# Refining a nanobody against a DUF1579 protein

The target is a DUF1579 domain-containing protein from Bacteroides.

Target sequence: MKNLFLSTMIILSMLLGTSEMRAQTTEAQLNQVELLKQYFGTWKSDYKDTTYVFVMTAYGKGMQVNFKASTKGKVIWQCKQVWGYDKESDKILGMLLNRASSSTSFYVSWFISKNVNETIEYVVRNDGKLEKTNSQWKEDFKSRDMFIQSHMINNKTVSMRTFMRVK

Starting nanobody, numbered sequentially: QVQLQESGGGLVQPGGSLRLSCAASGTGIMTFLVGWYRQAPGKERELVASIIRSGQPGYAESVEGRFTISRDNVKNTLYLQMNSLKPEDTAMYYCRDFPDGSWGQGTQVTVSS

The two are predicted to dock like this:
Amino acid sequence: MKNLFLSTMIILSMLLGTSEMRAQTTEAQLNQVELLKQYFGTWKSDYKDTTYVFVMTAYGKGMQVNFKASTKGKVIWQCKQVWGYDKESDKILGMLLNRASSSTSFYVSWFISKNVNETIEYVVRNDGKLEKTNSQWKEDFKSRDMFIQSHMINNKTVSMRTFMRVK
Amino acid sequence: QVQLQESGGGLVQPGGSLRLSCAASGTGIMTFLVGWYRQAPGKERELVASIIRSGQPGYAESVEGRFTISRDNVKNTLYLQMNSLKPEDTAMYYCRDFPDGSWGQGTQVTVSS
Repeated sequence: MKNLFLSTMIILSMLLGTSEMRAQTTEAQLNQVELLKQYFGTWKSDYKDTTYVFVMTAYGKGMQVNFKASTKGKVIWQCKQVWGYDKESDKILGMLLNRASSSTSFYVSWFISKNVNETIEYVVRNDGKLEKTNSQWKEDFKSRDMFIQSHMINNKTVSMRTFMRVK
Repeated sequence: QVQLQESGGGLVQPGGSLRLSCAASGTGIMTFLVGWYRQAPGKERELVASIIRSGQPGYAESVEGRFTISRDNVKNTLYLQMNSLKPEDTAMYYCRDFPDGSWGQGTQVTVSS
């Protein structure tokens, strides 16, 4: 019960904590580069008179994206995005660029399971540092040809759109 | 469901300025893509400007350089600053949330001598 018993309890507690971290990491081991390939192709979502189209193509271990929102065949908003795998964080880093903008959006994205990707948004502060916003995105691949995109603000879903693969 | 209400329309002389506002109310929040349309008498509604939640805009060619769209996500409000107004800008102006599909009721802008 003395110093030896106390030292054993401390060591066991540290080992158990380490095992839980390693087991959790091992159970959630996901090849982010391989899973990213689920996005490749052209995807369309229609709601009322608005059509949303992603064209996503491989670029190295990442991808490039063209996105358009249109009504009655007229583009109402569009952008280009680039997404790259970062080995140090094991995350997929994204940047969005639009023709009319003097600002840029940054994203950190990763698969939390084989079918579900989560994305958090950052903006640049006046001191040049990145600051997390209250906006998050989730894509849930229901099949090879379908994903549901959710937009969350303050952890509350504010919109959901179903994307179907075109090609 | 987002309920949208425009304000700030009025009568202005050519070369003047107006600032339109669109407030969202109810339990909904303006979503990722919102914008302004206008409809002149006898014409179809046409897109004027659009903006995503992170602040990146798009403009119709006829208003680029004269109009500025912006949004305040804390106040849940969309704005349209209209400068160098011309008689052809006379229309009913509507705000819209595209993912939700909601429209406002409109605010009249009249540009005449």

All structures, and every gain, loss or tie in affinity described here, are computed rather than measured.

## 1. P99->L

Swapping P99->L in CDR3 is expected to reduce affinity sharply. Proline only grazes the target's Y47, Y52, S159 and R161, yet the leucine variant has no reliable docked position. Proline's ring may matter by restraining the loop.

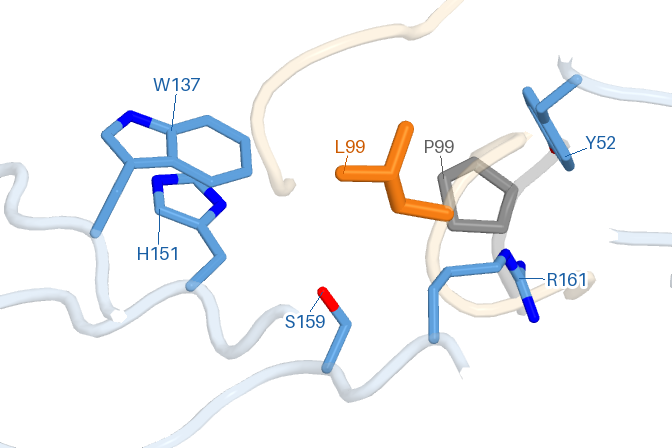
P99->L near target Y52, S159 and R161, with the old side chain gray, the new one orange and target residues blue. Here and below, any dashes link polar atoms that lie close in one sampled model; some don't hold up in repeat predictions, and the text doesn't count them.

## 2. G58->Y

With G58->Y in CDR2, predicted binding is stronger. Glycine hardly reaches the target's W77, whereas tyrosine lies against V75, I76, W77 and Q78. The ring probably covers a largely hydrophobic stretch of strand that glycine leaves exposed. This variant becomes the parent, the design on which further swaps are made.

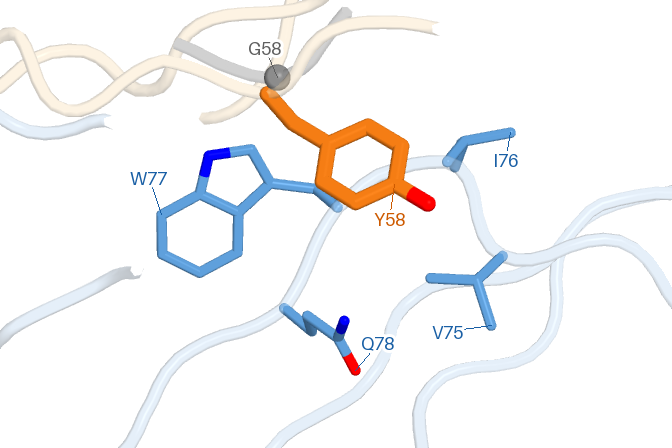
G58->Y beside target V75, I76, W77 and Q78.

## 3. G55->L

G55->L in CDR2 comes out far behind in the prediction. Glycine just brushes the target's S103, and with leucine the complex cannot be placed with confidence. The loop may need glycine's small size or its backbone freedom.

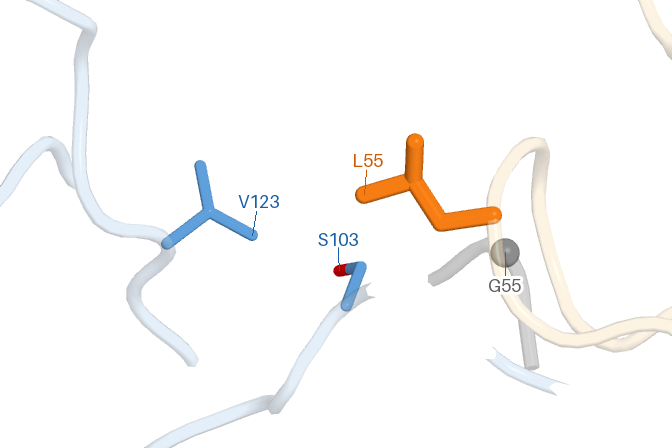
G55->L near target S103 and V123.

## 4. S50->L

The CDR2 variant S50->L is a much poorer predicted binder. Serine hydrogen-bonds to the backbone of the target's I76, and no dependable pose emerges without it. Leucine is larger and has no hydroxyl, so it probably cannot sit as close to that strand.

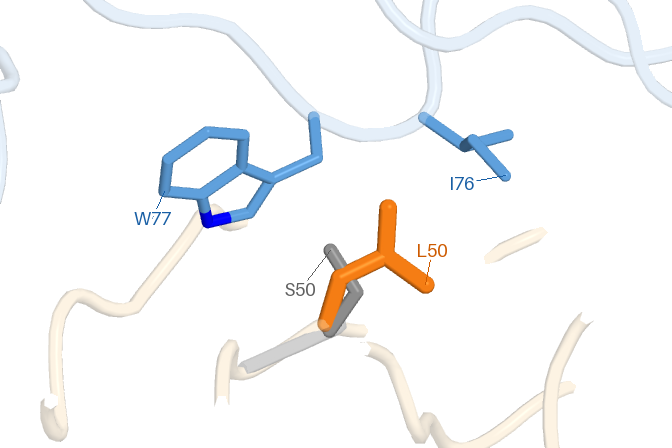
S50->L, overlaid on the parent's pose, beside target I76 and W77.

## 5. I52->T

The modelled interface deteriorates greatly with I52->T in CDR2. Isoleucine rests on the target's W77, while the threonine variant's placement is uncertain. Threonine is smaller and more polar, but the contacts do not establish why this parent tolerates it so poorly.

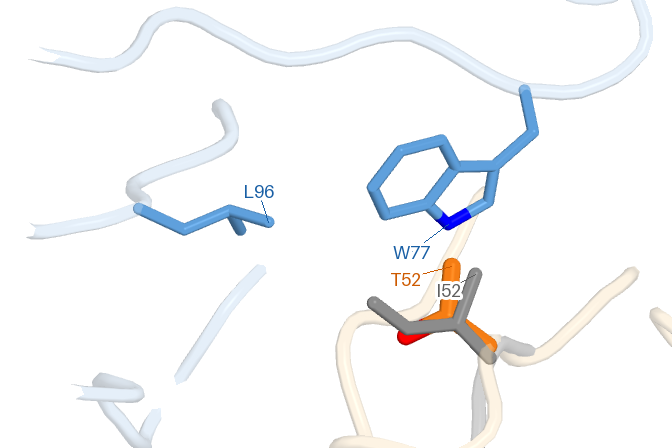
I52->T, overlaid on the parent's pose, near target W77 and L96.

## 6. D100->A

Predicted binding is far weaker after D100->A in CDR3. Aspartate forms a salt bridge with the target's K48, and the alanine variant finds no convincing pose. The charge pair may help hold this loop against the target.

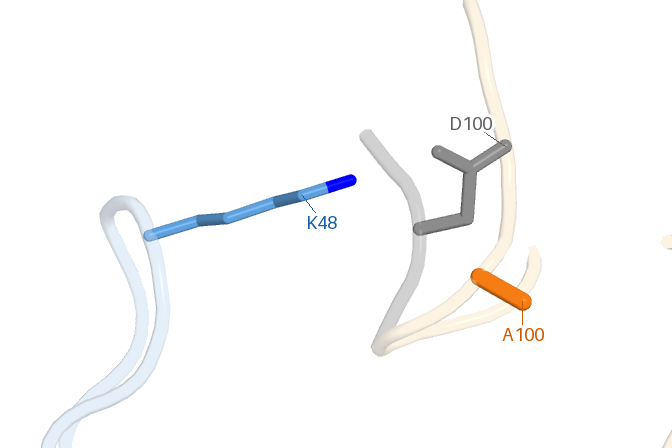
D100->A, overlaid on the parent's pose, beside target K48.

## 7. R53->L

R53->L in CDR2 is expected to reduce affinity. Arginine hydrogen-bonds to the target's N134 and leans on I153, but leucine keeps only the I153 contact. Elsewhere, binder F32 gains target H151, and binder Y58 bonds to the backbone of target V75. Leucine may fall short because it gives up a bond without reaching any new surface itself.

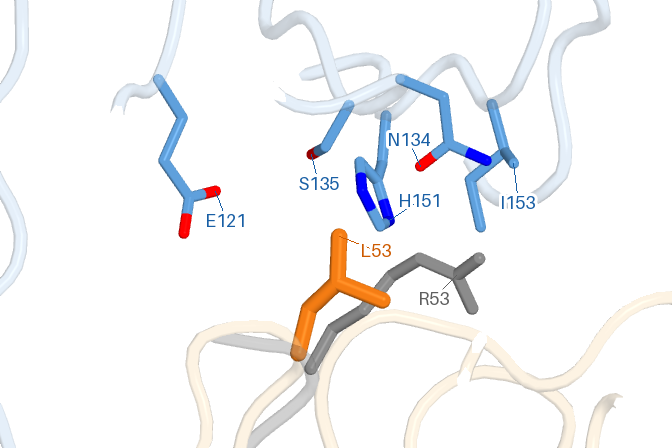
R53->L near target N134, S135, H151 and I153.

## 8. T31->M

In CDR1, T31->M makes a far poorer predicted binder. Threonine sits against the target's V158, whereas methionine leaves the docking unresolved. A long, flexible side chain may fit badly where a compact one suffices.

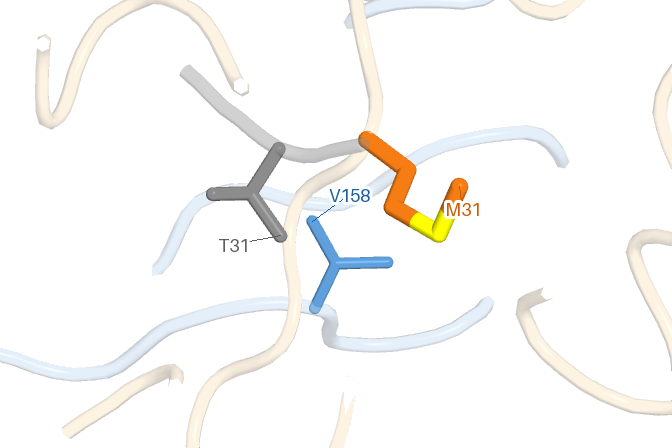
T31->M beside target V158.

## 9. S50->P

S50->P falls far behind the parent in the prediction, with no trustworthy pose. Like leucine, proline lacks the hydroxyl that bonds to the backbone of target I76, and it may also distort the binder's strand. Both swaps suggest that this small hydrogen-bond donor matters.

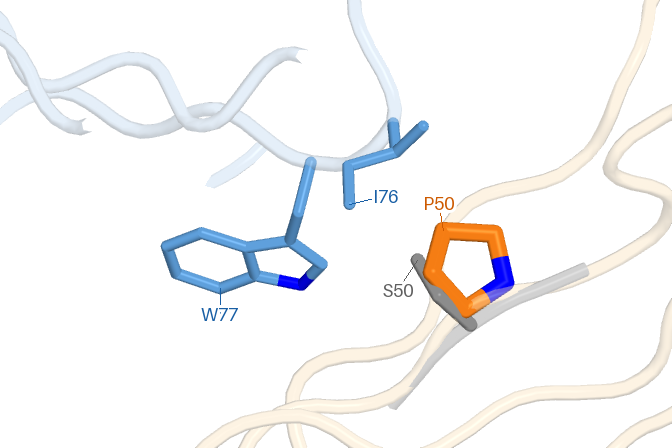
S50->P, overlaid on the parent's pose, beside target I76 and W77.

## 10. R96->K

With R96->K in CDR3, predicted binding is much weaker. Arginine makes a salt bridge with the target's D49, but lysine holds no lasting contact. The charge is unchanged, so arginine's reach and its flat guanidinium group probably make the difference.

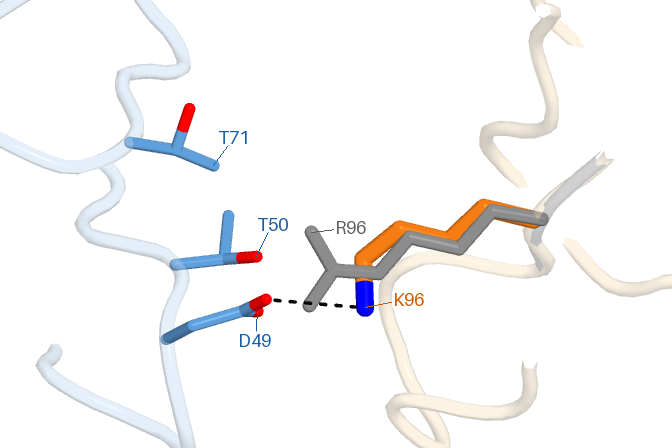
R96->K near target D49, T50 and T71.

## 11. G55->D

G55->D is expected to lower affinity greatly. Where glycine only skims the target's S103, the new residue bonds to it through the backbone, but also brings a negative charge near target E121. Neighbouring contacts shift: binder R53, for example, pairs with E121 and leaves target I153. Repulsion may contribute, though uncharged leucine also fares badly, which points to a need for glycine itself.

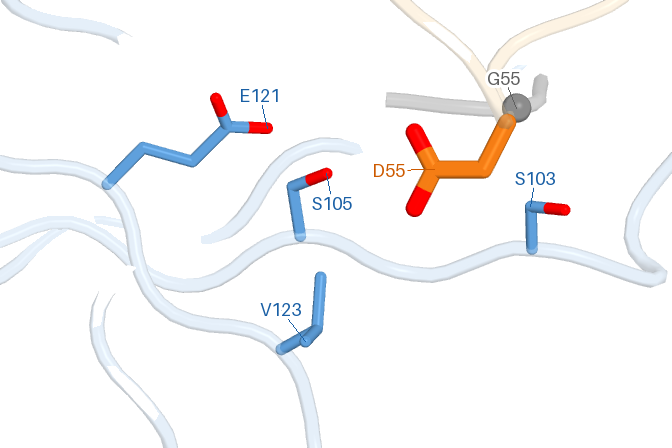
G55->D near target S103, S105 and E121.

## 12. R96->N

The modelled interface deteriorates badly with R96->N. Short, neutral asparagine loses the salt bridge to target D49 and has no stable partner. Binder P57 also loses target S101, and binder F98 loses target T71. As with lysine, the likely problem is failing to engage D49.

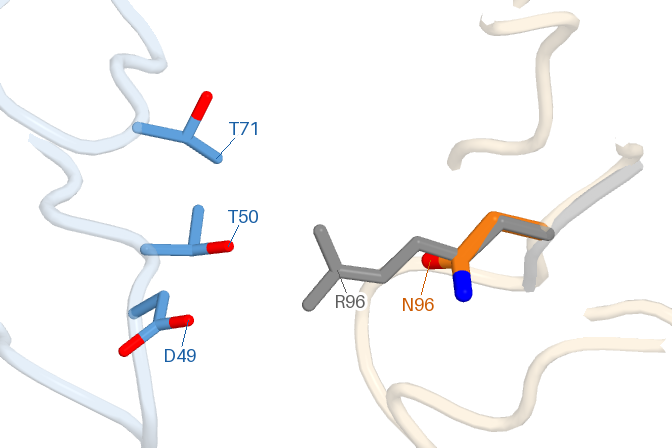
R96->N near target D49, T50 and T71.

## 13. S54->K

The CDR2 swap S54->K comes out far behind in the prediction. Serine hydrogen-bonds to the target's S105, whereas lysine lies along S105, E121 and V123 without forming a salt bridge. Binder Q56 also slips off target L96. A short, well-placed hydrogen bond seems worth more here than broader contact.

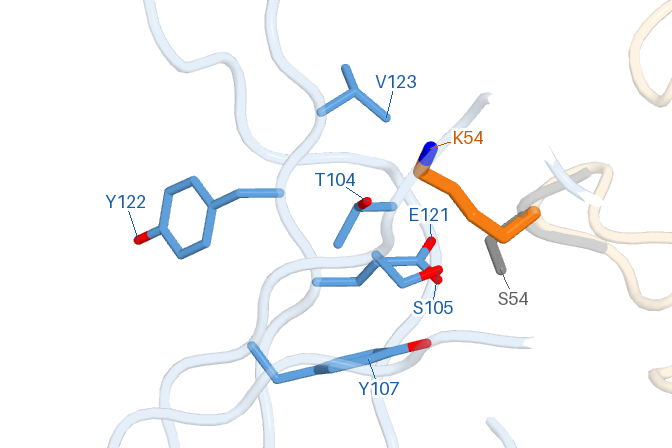
S54->K beside target S105, E121 and V123.

## 14. I51->L

I51->L in CDR2 gives a much poorer predicted binder. Isoleucine scarcely meets the target's W77, yet its isomer yields no well-defined complex. Direct contacts do not explain this, though the branching may help support the binder's own loop.

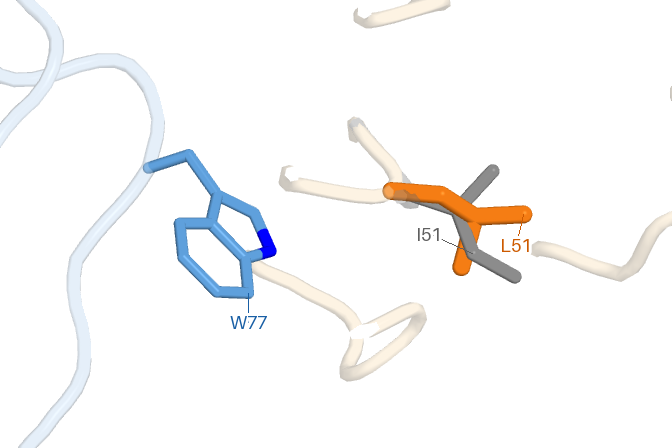
I51->L, overlaid on the parent's pose, near target W77.

## 15. F98->I

F98->I in CDR3 is expected to enhance affinity. Phenylalanine contacts the target's T71 and I76, while isoleucine sits against T50 and I76. Binder F32 gains target Y52 and R161, and binder Y58 bonds to the backbone of target V75. In exchange, binder L33 leaves target I76 and binder Y37 loses its bond to target T71. The smaller hydrophobic side chain may let the surfaces settle together more comfortably. This variant, carrying Y58 and I98, is the new parent.

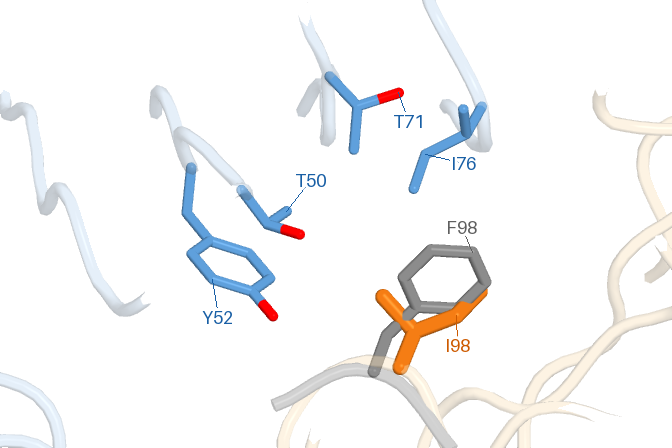
F98->I among target T50, Y52, T71 and I76.

## 16. P99->Q

After P99->Q, predicted binding is far weaker. Glutamine goes beyond proline's glancing contacts, hydrogen-bonding to the target's S159 and resting against R161. Binder Q56, however, trades its backbone bond to target W77 for a bond to the backbone of target L96, and binder F32 leaves target Y52 and R161. Together with the leucine variant, this suggests that proline's control of loop shape outweighs new local contacts.

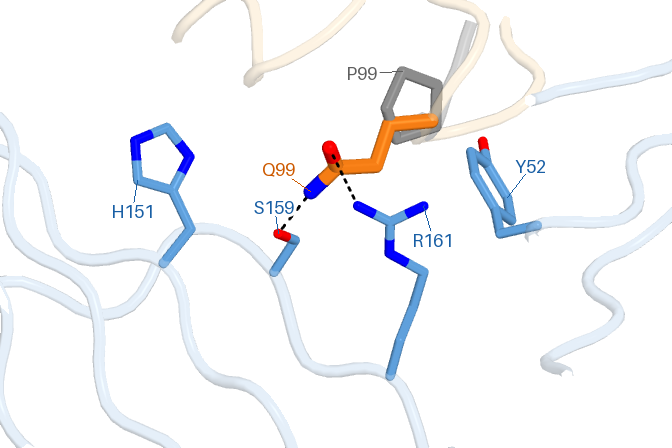
P99->Q near target Y52, S159 and R161.

## 17. R53->Y

The modelled interface improves with R53->Y. Tyrosine gives up arginine's hydrogen bond to target N134, but keeps I153 and extends over S135 and H151. Binder T31 gains target V158, while binder F32 moves from target Y52 and R161 to F67 and H151. Unlike leucine, the broad ring seems to cover enough surface to repay the lost bond. Y53 joins Y58 and I98 in the parent.

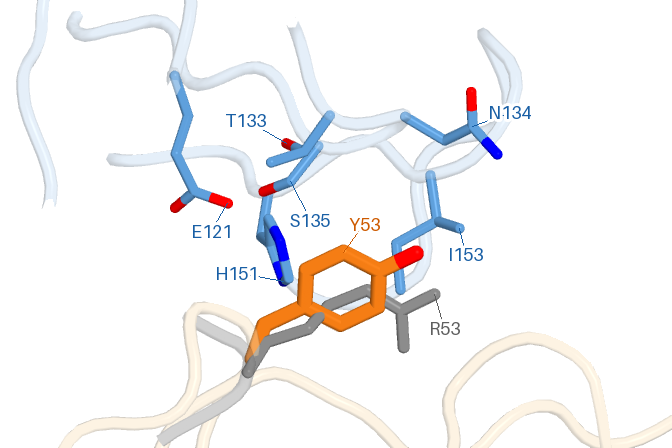
R53->Y beside target N134, S135, H151 and I153.

## 18. I52->T

Made on this parent, I52->T leaves predicted binding about the same. Threonine rests on the target's W77 as isoleucine does. Binder Y53 and S54 gain hydrogen bonds to target N134 and E121 respectively, while binder Q56 loses its packing against target S101. The same swap was very costly in variant 5, so I98 and Y53 may together make the interface more forgiving. The parent keeps I52.

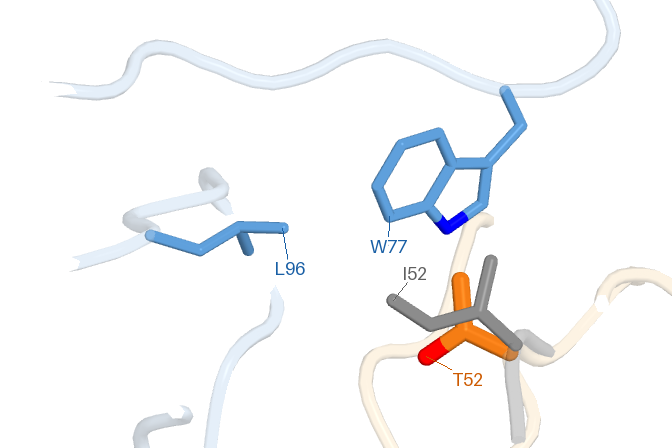
I52->T near target W77 and L96.

## The final design

The best design is variant 17, which combines G58->Y, F98->I and R53->Y. It is a far better predicted binder than the starting nanobody, and its interface is modelled with confidence.

Final sequence: QVQLQESGGGLVQPGGSLRLSCAASGTGIMTFLVGWYRQAPGKERELVASIIYSGQPYYAESVEGRFTISRDNVKNTLYLQMNSLKPEDTAMYYCRDIPDGSWGQGTQVTVSS

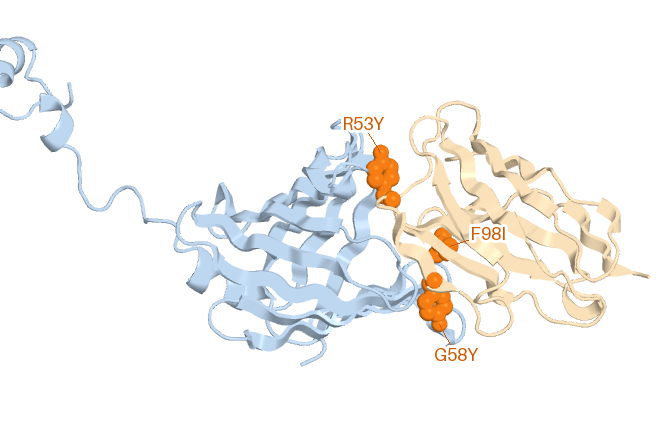
The final complex, with the target pale blue, the binder pale orange and the changed side chains as orange spheres.

## What the predictions favor

The predictions favor hydrophobic cover over the target's strand from V75 to Q78. The binder supplies it with tyrosine at 58 and isoleucine rather than phenylalanine at 98, supported by L33, L47 and I52. On the target's S135, H151 and I153, tyrosine at binder position 53 is preferred to arginine or leucine. Nearby, binder F32 meets target F67, W137 and H151, and compact T31 rests on target V158.

The polar contacts appear to need particular side chains. Small serines at binder positions 50 and 54 bond to the target's I76 backbone and S105 respectively, while binder Q56 bonds to target W77, S103 and S105. Position 96 favors arginine opposite target D49, and position 100 favors aspartate near target K48.

Binder G55, P99 and I51 are best preserved despite their minimal contact, probably because they shape the loops. The predictions argue against bulk at 31, 50, 54 and 55, and against assuming that a conservative swap or an added contact will help. Threonine at 52 is tolerated only in the improved background, so each swap needs judging in the design that will carry it.